Engineer: A glutamate sits on a helix beside a hydrophobic patch in our target, an immunity protein from Pseudomonas. The binder is a nanobody, and both chains are numbered sequentially.

Target sequence: MNIIEQIVKNEPLEEIVTVFALLKPLPHLDMMIRRHNPELVQHGELERTYTKLFEAGILAIGQKGLCIKGPNWKAPKFFLEKRYT

Starting nanobody: DVQLVESGGGLVQPGGSLRLSCAASGRTSSIYLMGWFRQAPGKEREFIGAIRWKDEITYYAVSEKGRFTISRDNSKNTLYLQMNSLRPEDTAVYYCAASTNRFLNFEPGYFNYWGQGTLVTVSS

In silico complex, binder last:
Amino acid sequence: MNIIEQIVKNEPLEEIVTVFALLKPLPHLDMMIRRHNPELVQHGELERTYTKLFEAGILAIGQKGLCIKGPNWKAPKFFLEKRYT
Amino acid sequence: DVQLVESGGGLVQPGGSLRLSCAASGRTSSIYLMGWFRQAPGKEREFIGAIRWKDEITYYAVSEKGRFTISRDNSKNTLYLQMNSLRPEDTAVYYCAASTNRFLNFEPGYFNYWGQGTLVTVSS
Repeated sequence: MNIIEQIVKNEPLEEIVTVFALLKPLPHLDMMIRRHNPELVQHGELERTYTKLFEAGILAIGQKGLCIKGPNWKAPKFFLEKRYT
Repeated sequence: DVQLVESGGGLVQPGGSLRLSCAASGRTSSIYLMGWFRQAPGKEREFIGAIRWKDEITYYAVSEKGRFTISRDNSKNTLYLQMNSLRPEDTAVYYCAASTNRFLNFEPGYFNYWGQGTLVTVSS
């Protein structure tokens, strides 16, 4: 089980998106989440989470379908604690 | 089966304003997301921003810093880009694009339909 799969199974959606929207376009991340923990996104939660994070200034929209860090971006606890390394 | 036609490009002095229009026709009820891109000579196509067609939620690339505003006119199926405080580096061909895929994605390759482009030149 790779590190992304472990994070998707164990962490809150908002924290997953805060990190992985910087690395993968939304459809790719949606596919990964649905493969490993579909309950997180079965009711349109992913797009709502993206929009919420844009409005909060946590994420900003970059190029090539990726996000960049917004002015209010903070590394989630699982990332700071290096739980999966 | 969606056609997009941009208009409103032209020559403008630095600090000026310009409003671009994009008329959508055909099967416009299938549009999920519409957006604006631009491409300067020798550069990659750059995302400016997008609007989710049904509920008009707007999304902007951070590079615009609030100078550009996207809006729509439902009665005409027309997308607008209002550009203020224009600079020479804003000189580019501006493209209107639409996606019928029901997912937020701002990659150029995600948009199925493109206009022909309208040239904006910002110069003294």

Where do they meet?

Analyst: The complexes are all computer models, so every structure and outcome is predicted, not measured. That glutamate, target Glu47, meets binder Tyr32, Arg52 and Leu104. The binder's CDR3 loop lies across target Pro27 and Ile61, while its framework contacts the stretch around target Gln63.

Engineer: Start with two binder edits, tyrosine 32 to phenylalanine and tyrosine 110 to arginine.

Analyst: The pair is predicted to diminish binding sharply. Tyr32 in CDR1 loses the hydroxyl that bonds to target Glu47, and Tyr110 in CDR3 loses the ring resting on target Pro27. No reliable binding geometry emerges, so either could be responsible. The starting design remains the template, the design each step builds on.

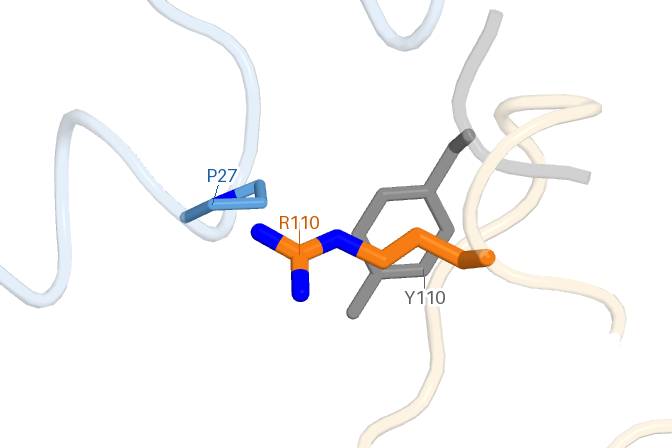
Tyrosine 110 to arginine near target Pro27, with the old side chain gray, the new one orange and target residues blue. Throughout, dashed lines are the polar contacts of just the one model drawn; a bond that most other predictions lack is treated as absent in the text.

Engineer: What about phenylalanine 103 to tryptophan, leucine 104 to asparagine and asparagine 105 to phenylalanine?

Analyst: The modelled interface deteriorates badly. The original CDR3 residues cover target Leu26, Pro27, Asp30 and Glu47, whereas the variant cannot be placed with confidence. Two larger rings and a polar replacement for leucine may spoil the fit.

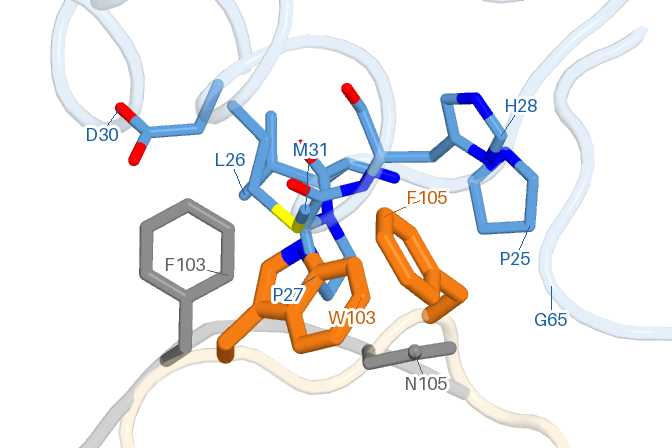
Phenylalanine 103 to tryptophan and asparagine 105 to phenylalanine, overlaid on the earlier pose near target Pro27 and Asp30.

Engineer: And asparagine 105 to glycine with glutamate 107 to alanine?

Analyst: This is expected to be a much stronger binder, and it becomes the template. Position 105 gives up steady contact with target Pro27. Position 107 trades packing around target Pro25, Lys64 and Gly65 for a backbone hydrogen bond with that glycine. Binder Phe47 now pairs backbones with target Gln63, and binder Phe106 reaches target Phe54. Smaller side chains may let the main chains settle together.

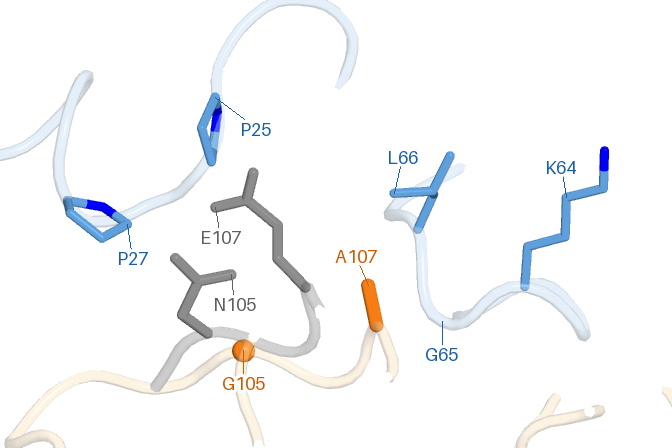
Glutamate 107 to alanine and asparagine 105 to glycine, near target Pro27, Lys64 and Gly65.

Engineer: Next comes aspartate 55 to serine with proline 108 to glutamate.

Analyst: The predicted effect is positive, so both edits join the template. Ser55 in CDR2 newly grazes target Glu47, while position 108 in CDR3 only brushes target Lys64 before and after. Removing negative charge near a glutamate and adding it near a lysine could both help. Binder Leu104 also gains packing with target Tyr50, though its backbone bond to target Glu47 goes.

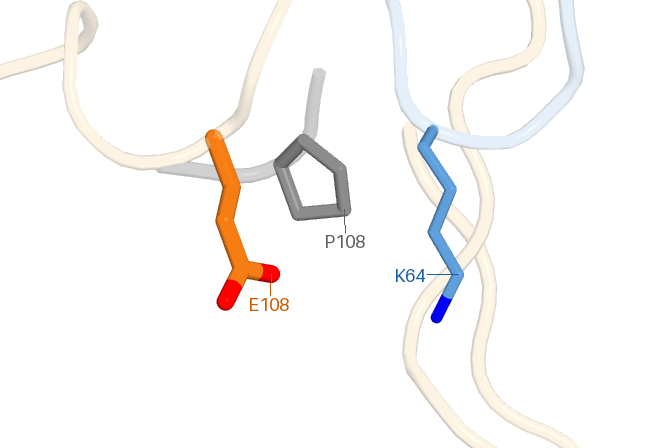
Proline 108 to glutamate beside target Lys64.

Engineer: How does tryptophan 53 to valine fare with glycine 109 to glutamate?

Analyst: The predicted effect is strongly negative. Neither loop position holds the target steadily in either design, so direct contacts offer no explanation. Elsewhere, binder Leu104 and Phe106 lose their packing with target Tyr50 and Leu26, suggesting an indirect disturbance.

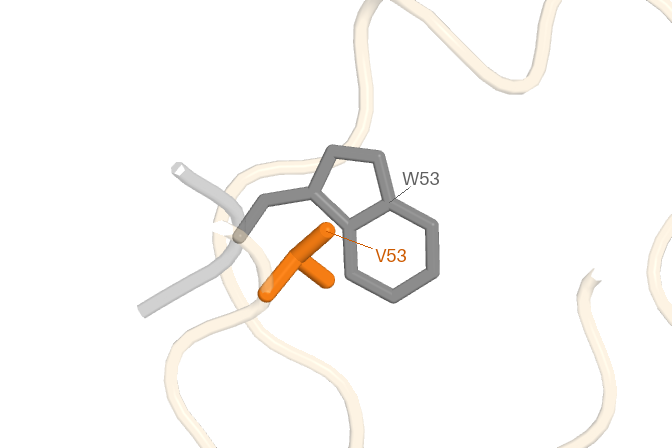
The binder's tryptophan 53 to valine edit.

Engineer: Take arginine 52 to serine with serine 55 to isoleucine.

Analyst: That is expected to be a weaker binder. Arg52 in CDR2 forms a salt bridge with target Glu47, which a short, neutral serine cannot replace, and Ile55 still only skims that glutamate. The lost charge pairing is the likely cost.

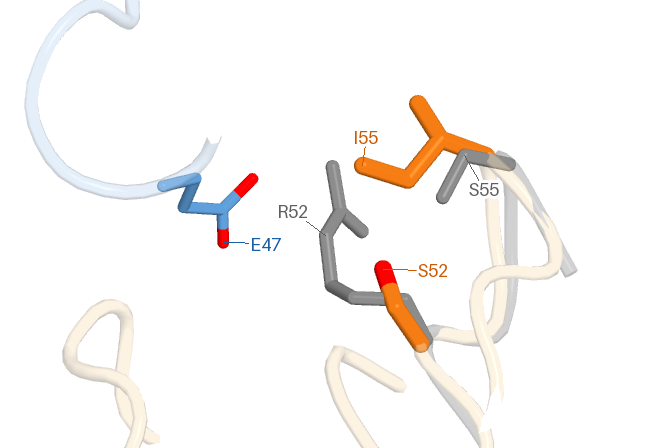
Arginine 52 to serine and serine 55 to isoleucine, beside target Glu47.

Engineer: What follows from tyrosine 59 to phenylalanine and phenylalanine 106 to tryptophan?

Analyst: The modelled interface deteriorates greatly. Position 59 in CDR2 loses its hydrogen bond to target Thr51 and moves from target Phe54 to Ile61. Trp106 keeps much of the old hydrophobic contact and adds bonds to the target backbone at Gly62 and Leu66. Those gains may not offset the missing hydroxyl or the cost of fitting a larger ring.

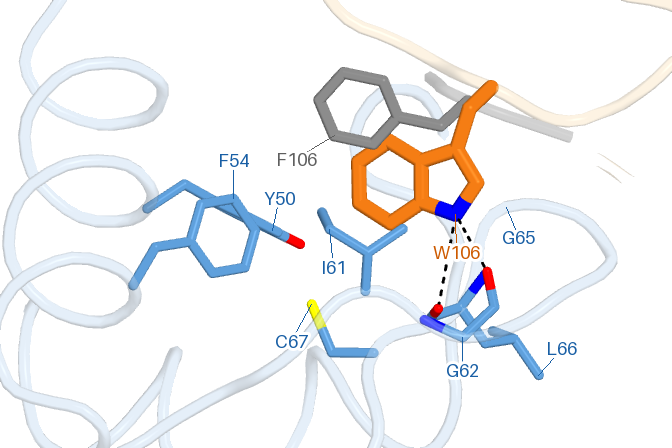
Phenylalanine 106 to tryptophan among target Tyr50, Phe54, Ile61, Gly62 and Leu66.

Engineer: Suppose tryptophan 53 to valine comes with phenylalanine 103 to alanine.

Analyst: Predicted binding is about the same, and the template stays. Position 53 remains out of contact. Ala103 keeps target Pro27 but releases Asp30 and Met31, and binder Tyr32 loses its bond to target Glu47. Both rings and that bond appear dispensable here.

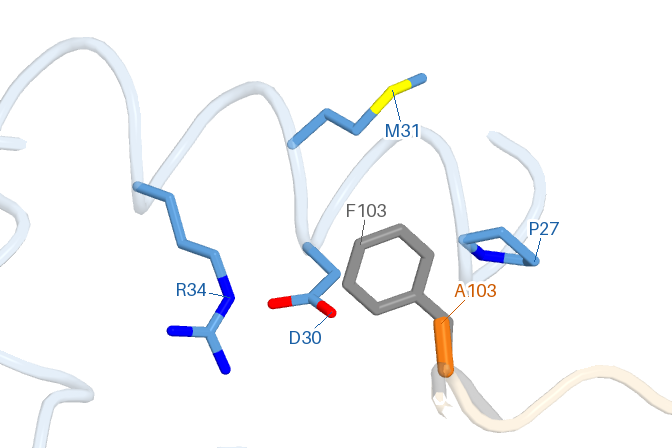
Phenylalanine 103 to alanine near target Pro27, Asp30 and Met31.

Engineer: This step combines lysine 54 to serine, glycine 109 to glutamate and asparagine 112 to aspartate.

Analyst: The predicted effect is neutral, and none is kept. These loop positions lack steady target contacts before and after. Val53 and Glu109 are each tolerated in other company, so their poor result together may reflect the combination.

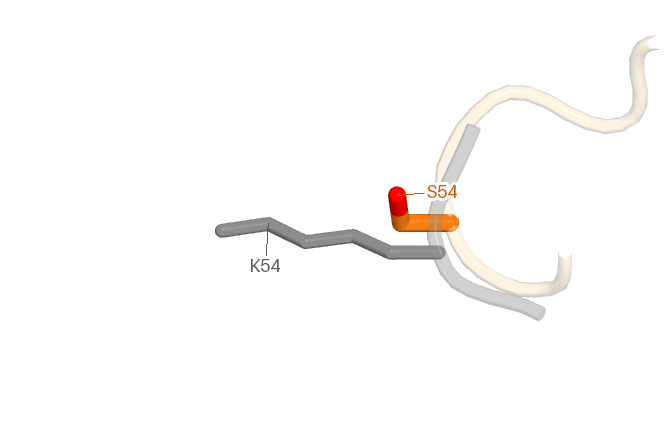
The binder's lysine 54 to serine edit.

Engineer: How about tyrosine 32 to asparagine and leucine 104 to tryptophan?

Analyst: They are predicted to diminish binding greatly. Asn32 drops the bond to target Glu47. Trp104 makes its own bond there and touches target Leu26, but leaves target Tyr50. Its bulky ring may fit less well than leucine.

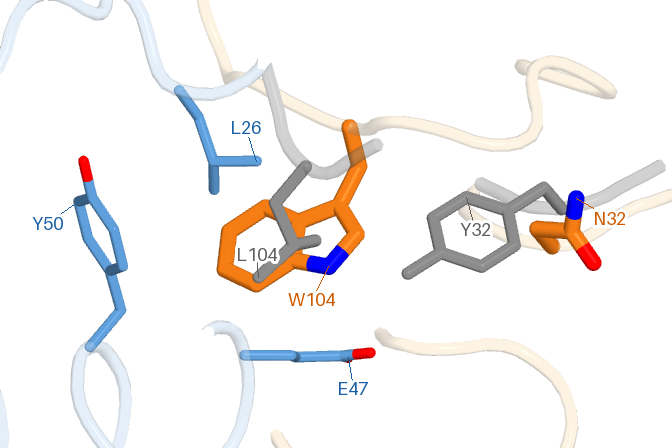
Leucine 104 to tryptophan and tyrosine 32 to asparagine, near target Leu26, Glu47 and Tyr50.

Engineer: And leucine 104 to tryptophan with phenylalanine 103 to methionine?

Analyst: A far weaker binder is expected. Met103 retains only target Pro27. Trp104 keeps target Tyr50 this time, but binder Phe106 loses target Phe54. Since position 103 tolerates alanine, crowding by tryptophan is the likelier cause.

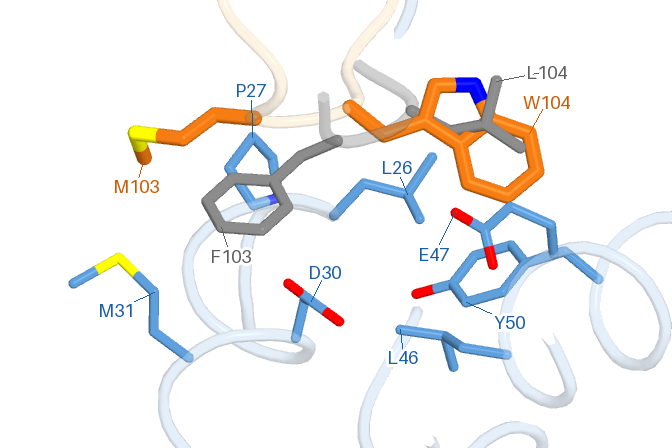
Leucine 104 to tryptophan and phenylalanine 103 to methionine, near target Pro27, Glu47 and Tyr50.

Engineer: What do tyrosine 32 to arginine and tyrosine 59 to lysine do?

Analyst: Their predicted effect is heavily negative. The tyrosines bond to target Glu47 and Thr51, while the variant has no dependable placement. Positive charge might seem suited to that glutamate, but lysine is probably a poor substitute for a ring against target Phe54.

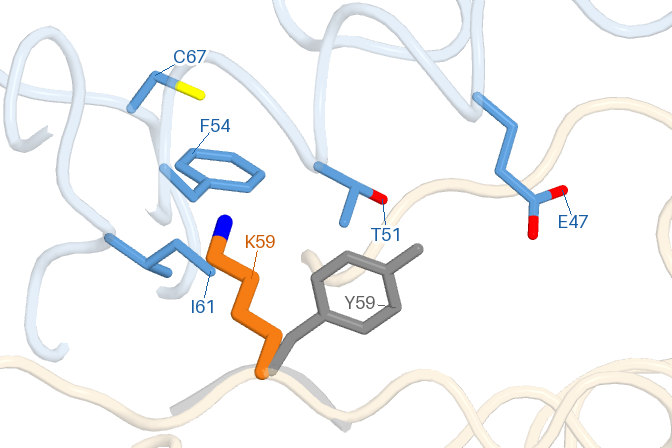
Tyrosine 59 to lysine, overlaid on the earlier pose near target Glu47, Thr51 and Phe54.

Engineer: Consider glycine 105 to tryptophan with tyrosine 110 to leucine.

Analyst: The modelled interface deteriorates severely, leaving the new contacts uncertain. Gly105 just brushes target Pro27 and may have no room for a large ring. Tyr110 lies against target Pro25 and Pro27 and bonds to target His28, a combination leucine's side chain cannot supply.

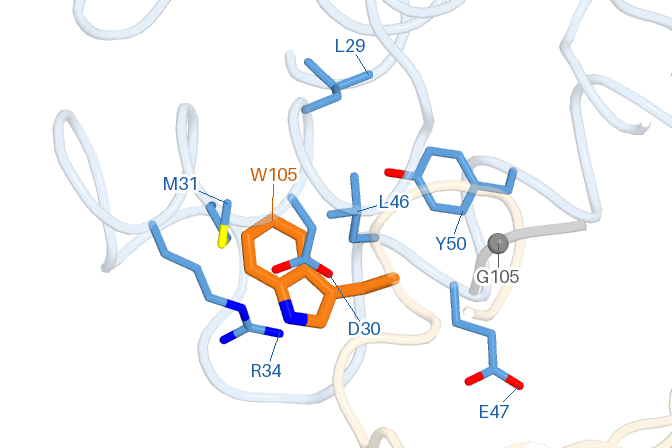
Glycine 105 to tryptophan, overlaid on the earlier pose near target Asp30, Arg34 and Tyr50.

Engineer: Now arginine 52 to serine, phenylalanine 103 to tyrosine and leucine 104 to glutamate.

Analyst: This is expected to be a much weaker binder, with no trustworthy arrangement of the chains. The edits remove the salt bridge to target Glu47 and put an acid where leucine touches it, so repulsion is plausible. The effect of Tyr103, at the position facing target Pro27, cannot be separated out.

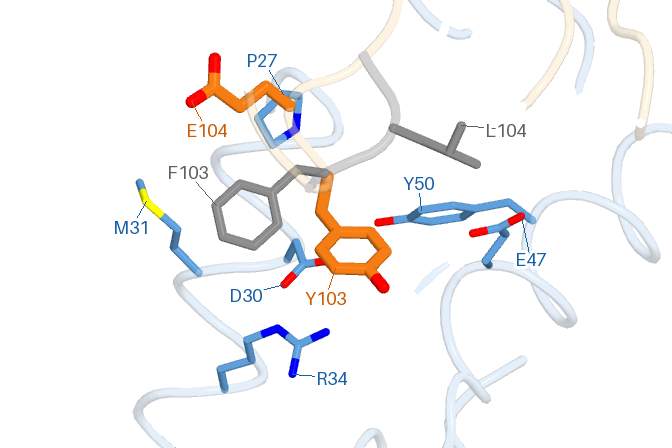
Phenylalanine 103 to tyrosine and leucine 104 to glutamate, overlaid on the earlier pose near target Pro27, Glu47 and Tyr50.

Engineer: What about leucine 33 to threonine, lysine 54 to arginine and phenylalanine 103 to alanine?

Analyst: Together they are predicted to boost binding, and all enter the template. Positions 33 and 54 stay out of steady contact, while Ala103 keeps target Pro27 and Asp30 but loses Met31. Binder Tyr59 takes over from Tyr32 in bonding to target Glu47. Ala103 brings no gain alongside Val53, so the other edits may help by shaping CDR1 and CDR2, though none is isolated.

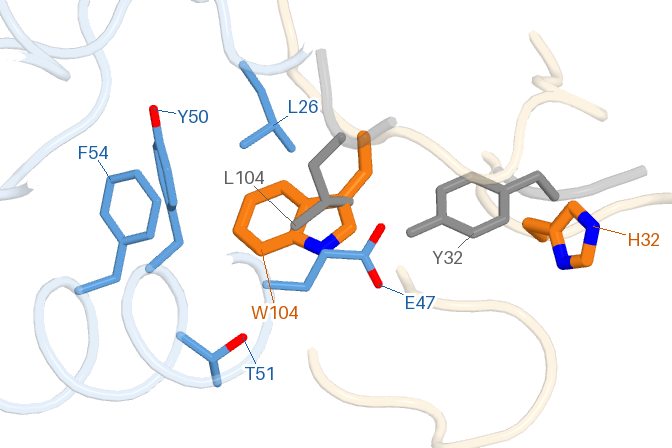
Engineer: Set against the template from before those three edits, how does tyrosine 32 to histidine with leucine 104 to tryptophan fare?

Analyst: Its predicted effect is strongly negative. His32 loses the bond to target Glu47, and Trp104 exchanges target Tyr50 for Leu26, which binder Phe106 gives up. Every Trp104 variant fares poorly, suggesting excess bulk, although that edit never appears alone.

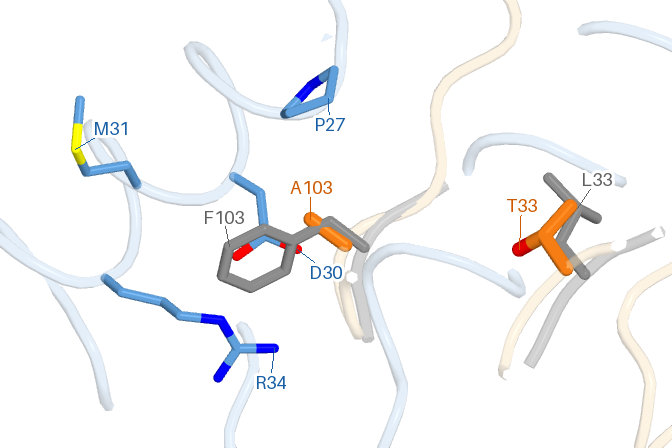
Phenylalanine 103 to alanine and leucine 33 to threonine, with target Pro27, Asp30, Met31 and Arg34.

Engineer: On the template carrying Thr33, Arg54 and Ala103, take phenylalanine 106 to isoleucine with tyrosine 110 to valine.

Analyst: The modelled interface deteriorates sharply, and no credible complex emerges. Phe106 spans target Leu26, Phe54, Ile61 and Gly65, while Tyr110 covers target Pro27. Smaller, branched side chains probably cannot match that reach.

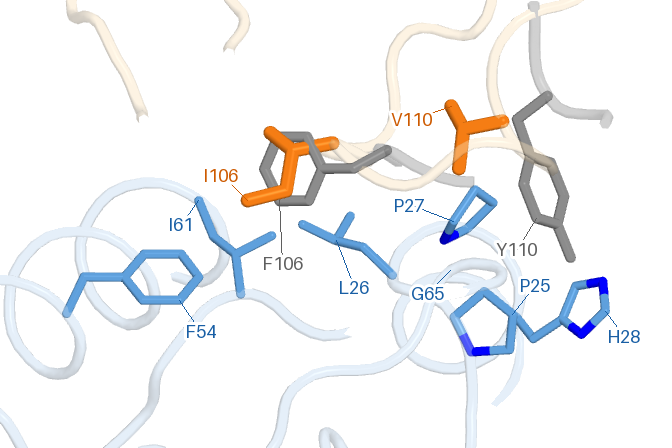
Phenylalanine 106 to isoleucine and tyrosine 110 to valine, near target Leu26, Pro27, Phe54 and Ile61.

Engineer: And arginine 102 to proline with phenylalanine 106 to isoleucine?

Analyst: The pair is predicted to diminish binding greatly. Pro102 removes a positive charge near target Arg34 but may distort CDR3, and Ile106 only skims the patch that phenylalanine fills. The binder shifts, losing its framework salt bridge to target Lys64 and its backbone bond to target Gln63. The template stands.

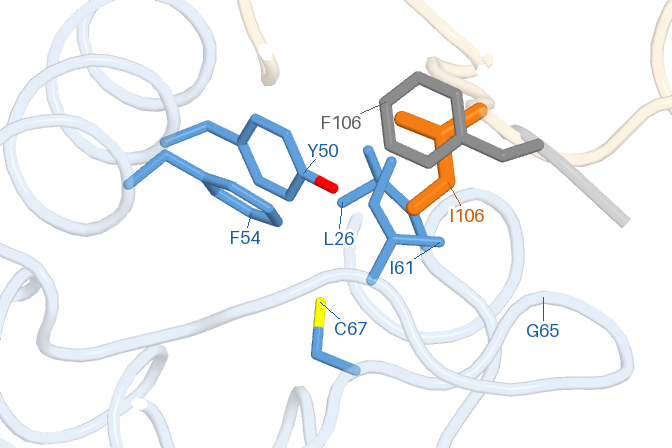
Phenylalanine 106 to isoleucine among target Leu26, Phe54, Ile61 and Gly65.

Engineer: Which design comes out best overall?

Analyst: The template carrying Thr33, Arg54, Ser55, Ala103, Gly105, Ala107 and Glu108, which is expected to be a much stronger binder than the start.

Its sequence: DVQLVESGGGLVQPGGSLRLSCAASGRTSSIYTMGWFRQAPGKEREFIGAIRWRSEITYYAVSEKGRFTISRDNSKNTLYLQMNSLRPEDTAVYYCAASTNRALGFAEGYFNYWGQGTLVTVSS

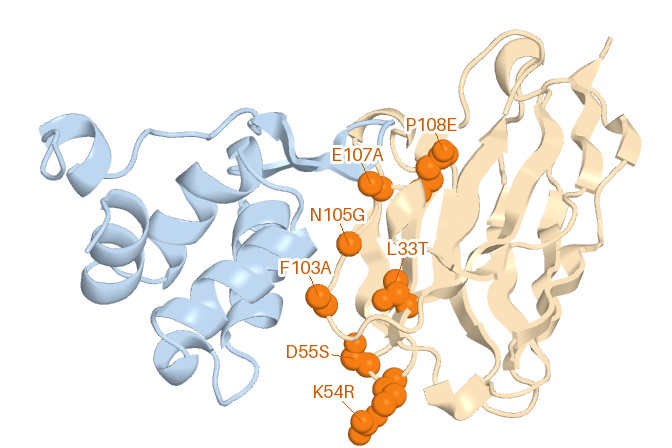
The final complex, with the target pale blue, the binder pale orange and side chains that differ from the start as orange spheres.

Engineer: So what does this target want from a binder?

Analyst: The predictions favor hydrophobic side chains of matched size: binder Phe106 against target Leu26, Phe54 and Ile61, binder Leu104 against target Tyr50, and binder Tyr110 over target Pro27. They also favor polar partners for target Glu47, namely binder Arg52 and Tyr59, the latter also bonding to target Thr51. Binder Glu44 pairs with target Lys64, while binder Phe47, Val62 and Ala107 make backbone bonds with target Gln63, Ile61 and Gly65.

Within the binder, small residues are favored at 105 and 107 together, and alanine suffices at 103. Because the edits come in groups, single-position lessons remain inferences. With that caution, the predictions argue against tryptophan at 104, 105 or 106, polar residues at 104, isoleucine at 106, and replacing Arg52 or the tyrosines at 32, 59 and 110.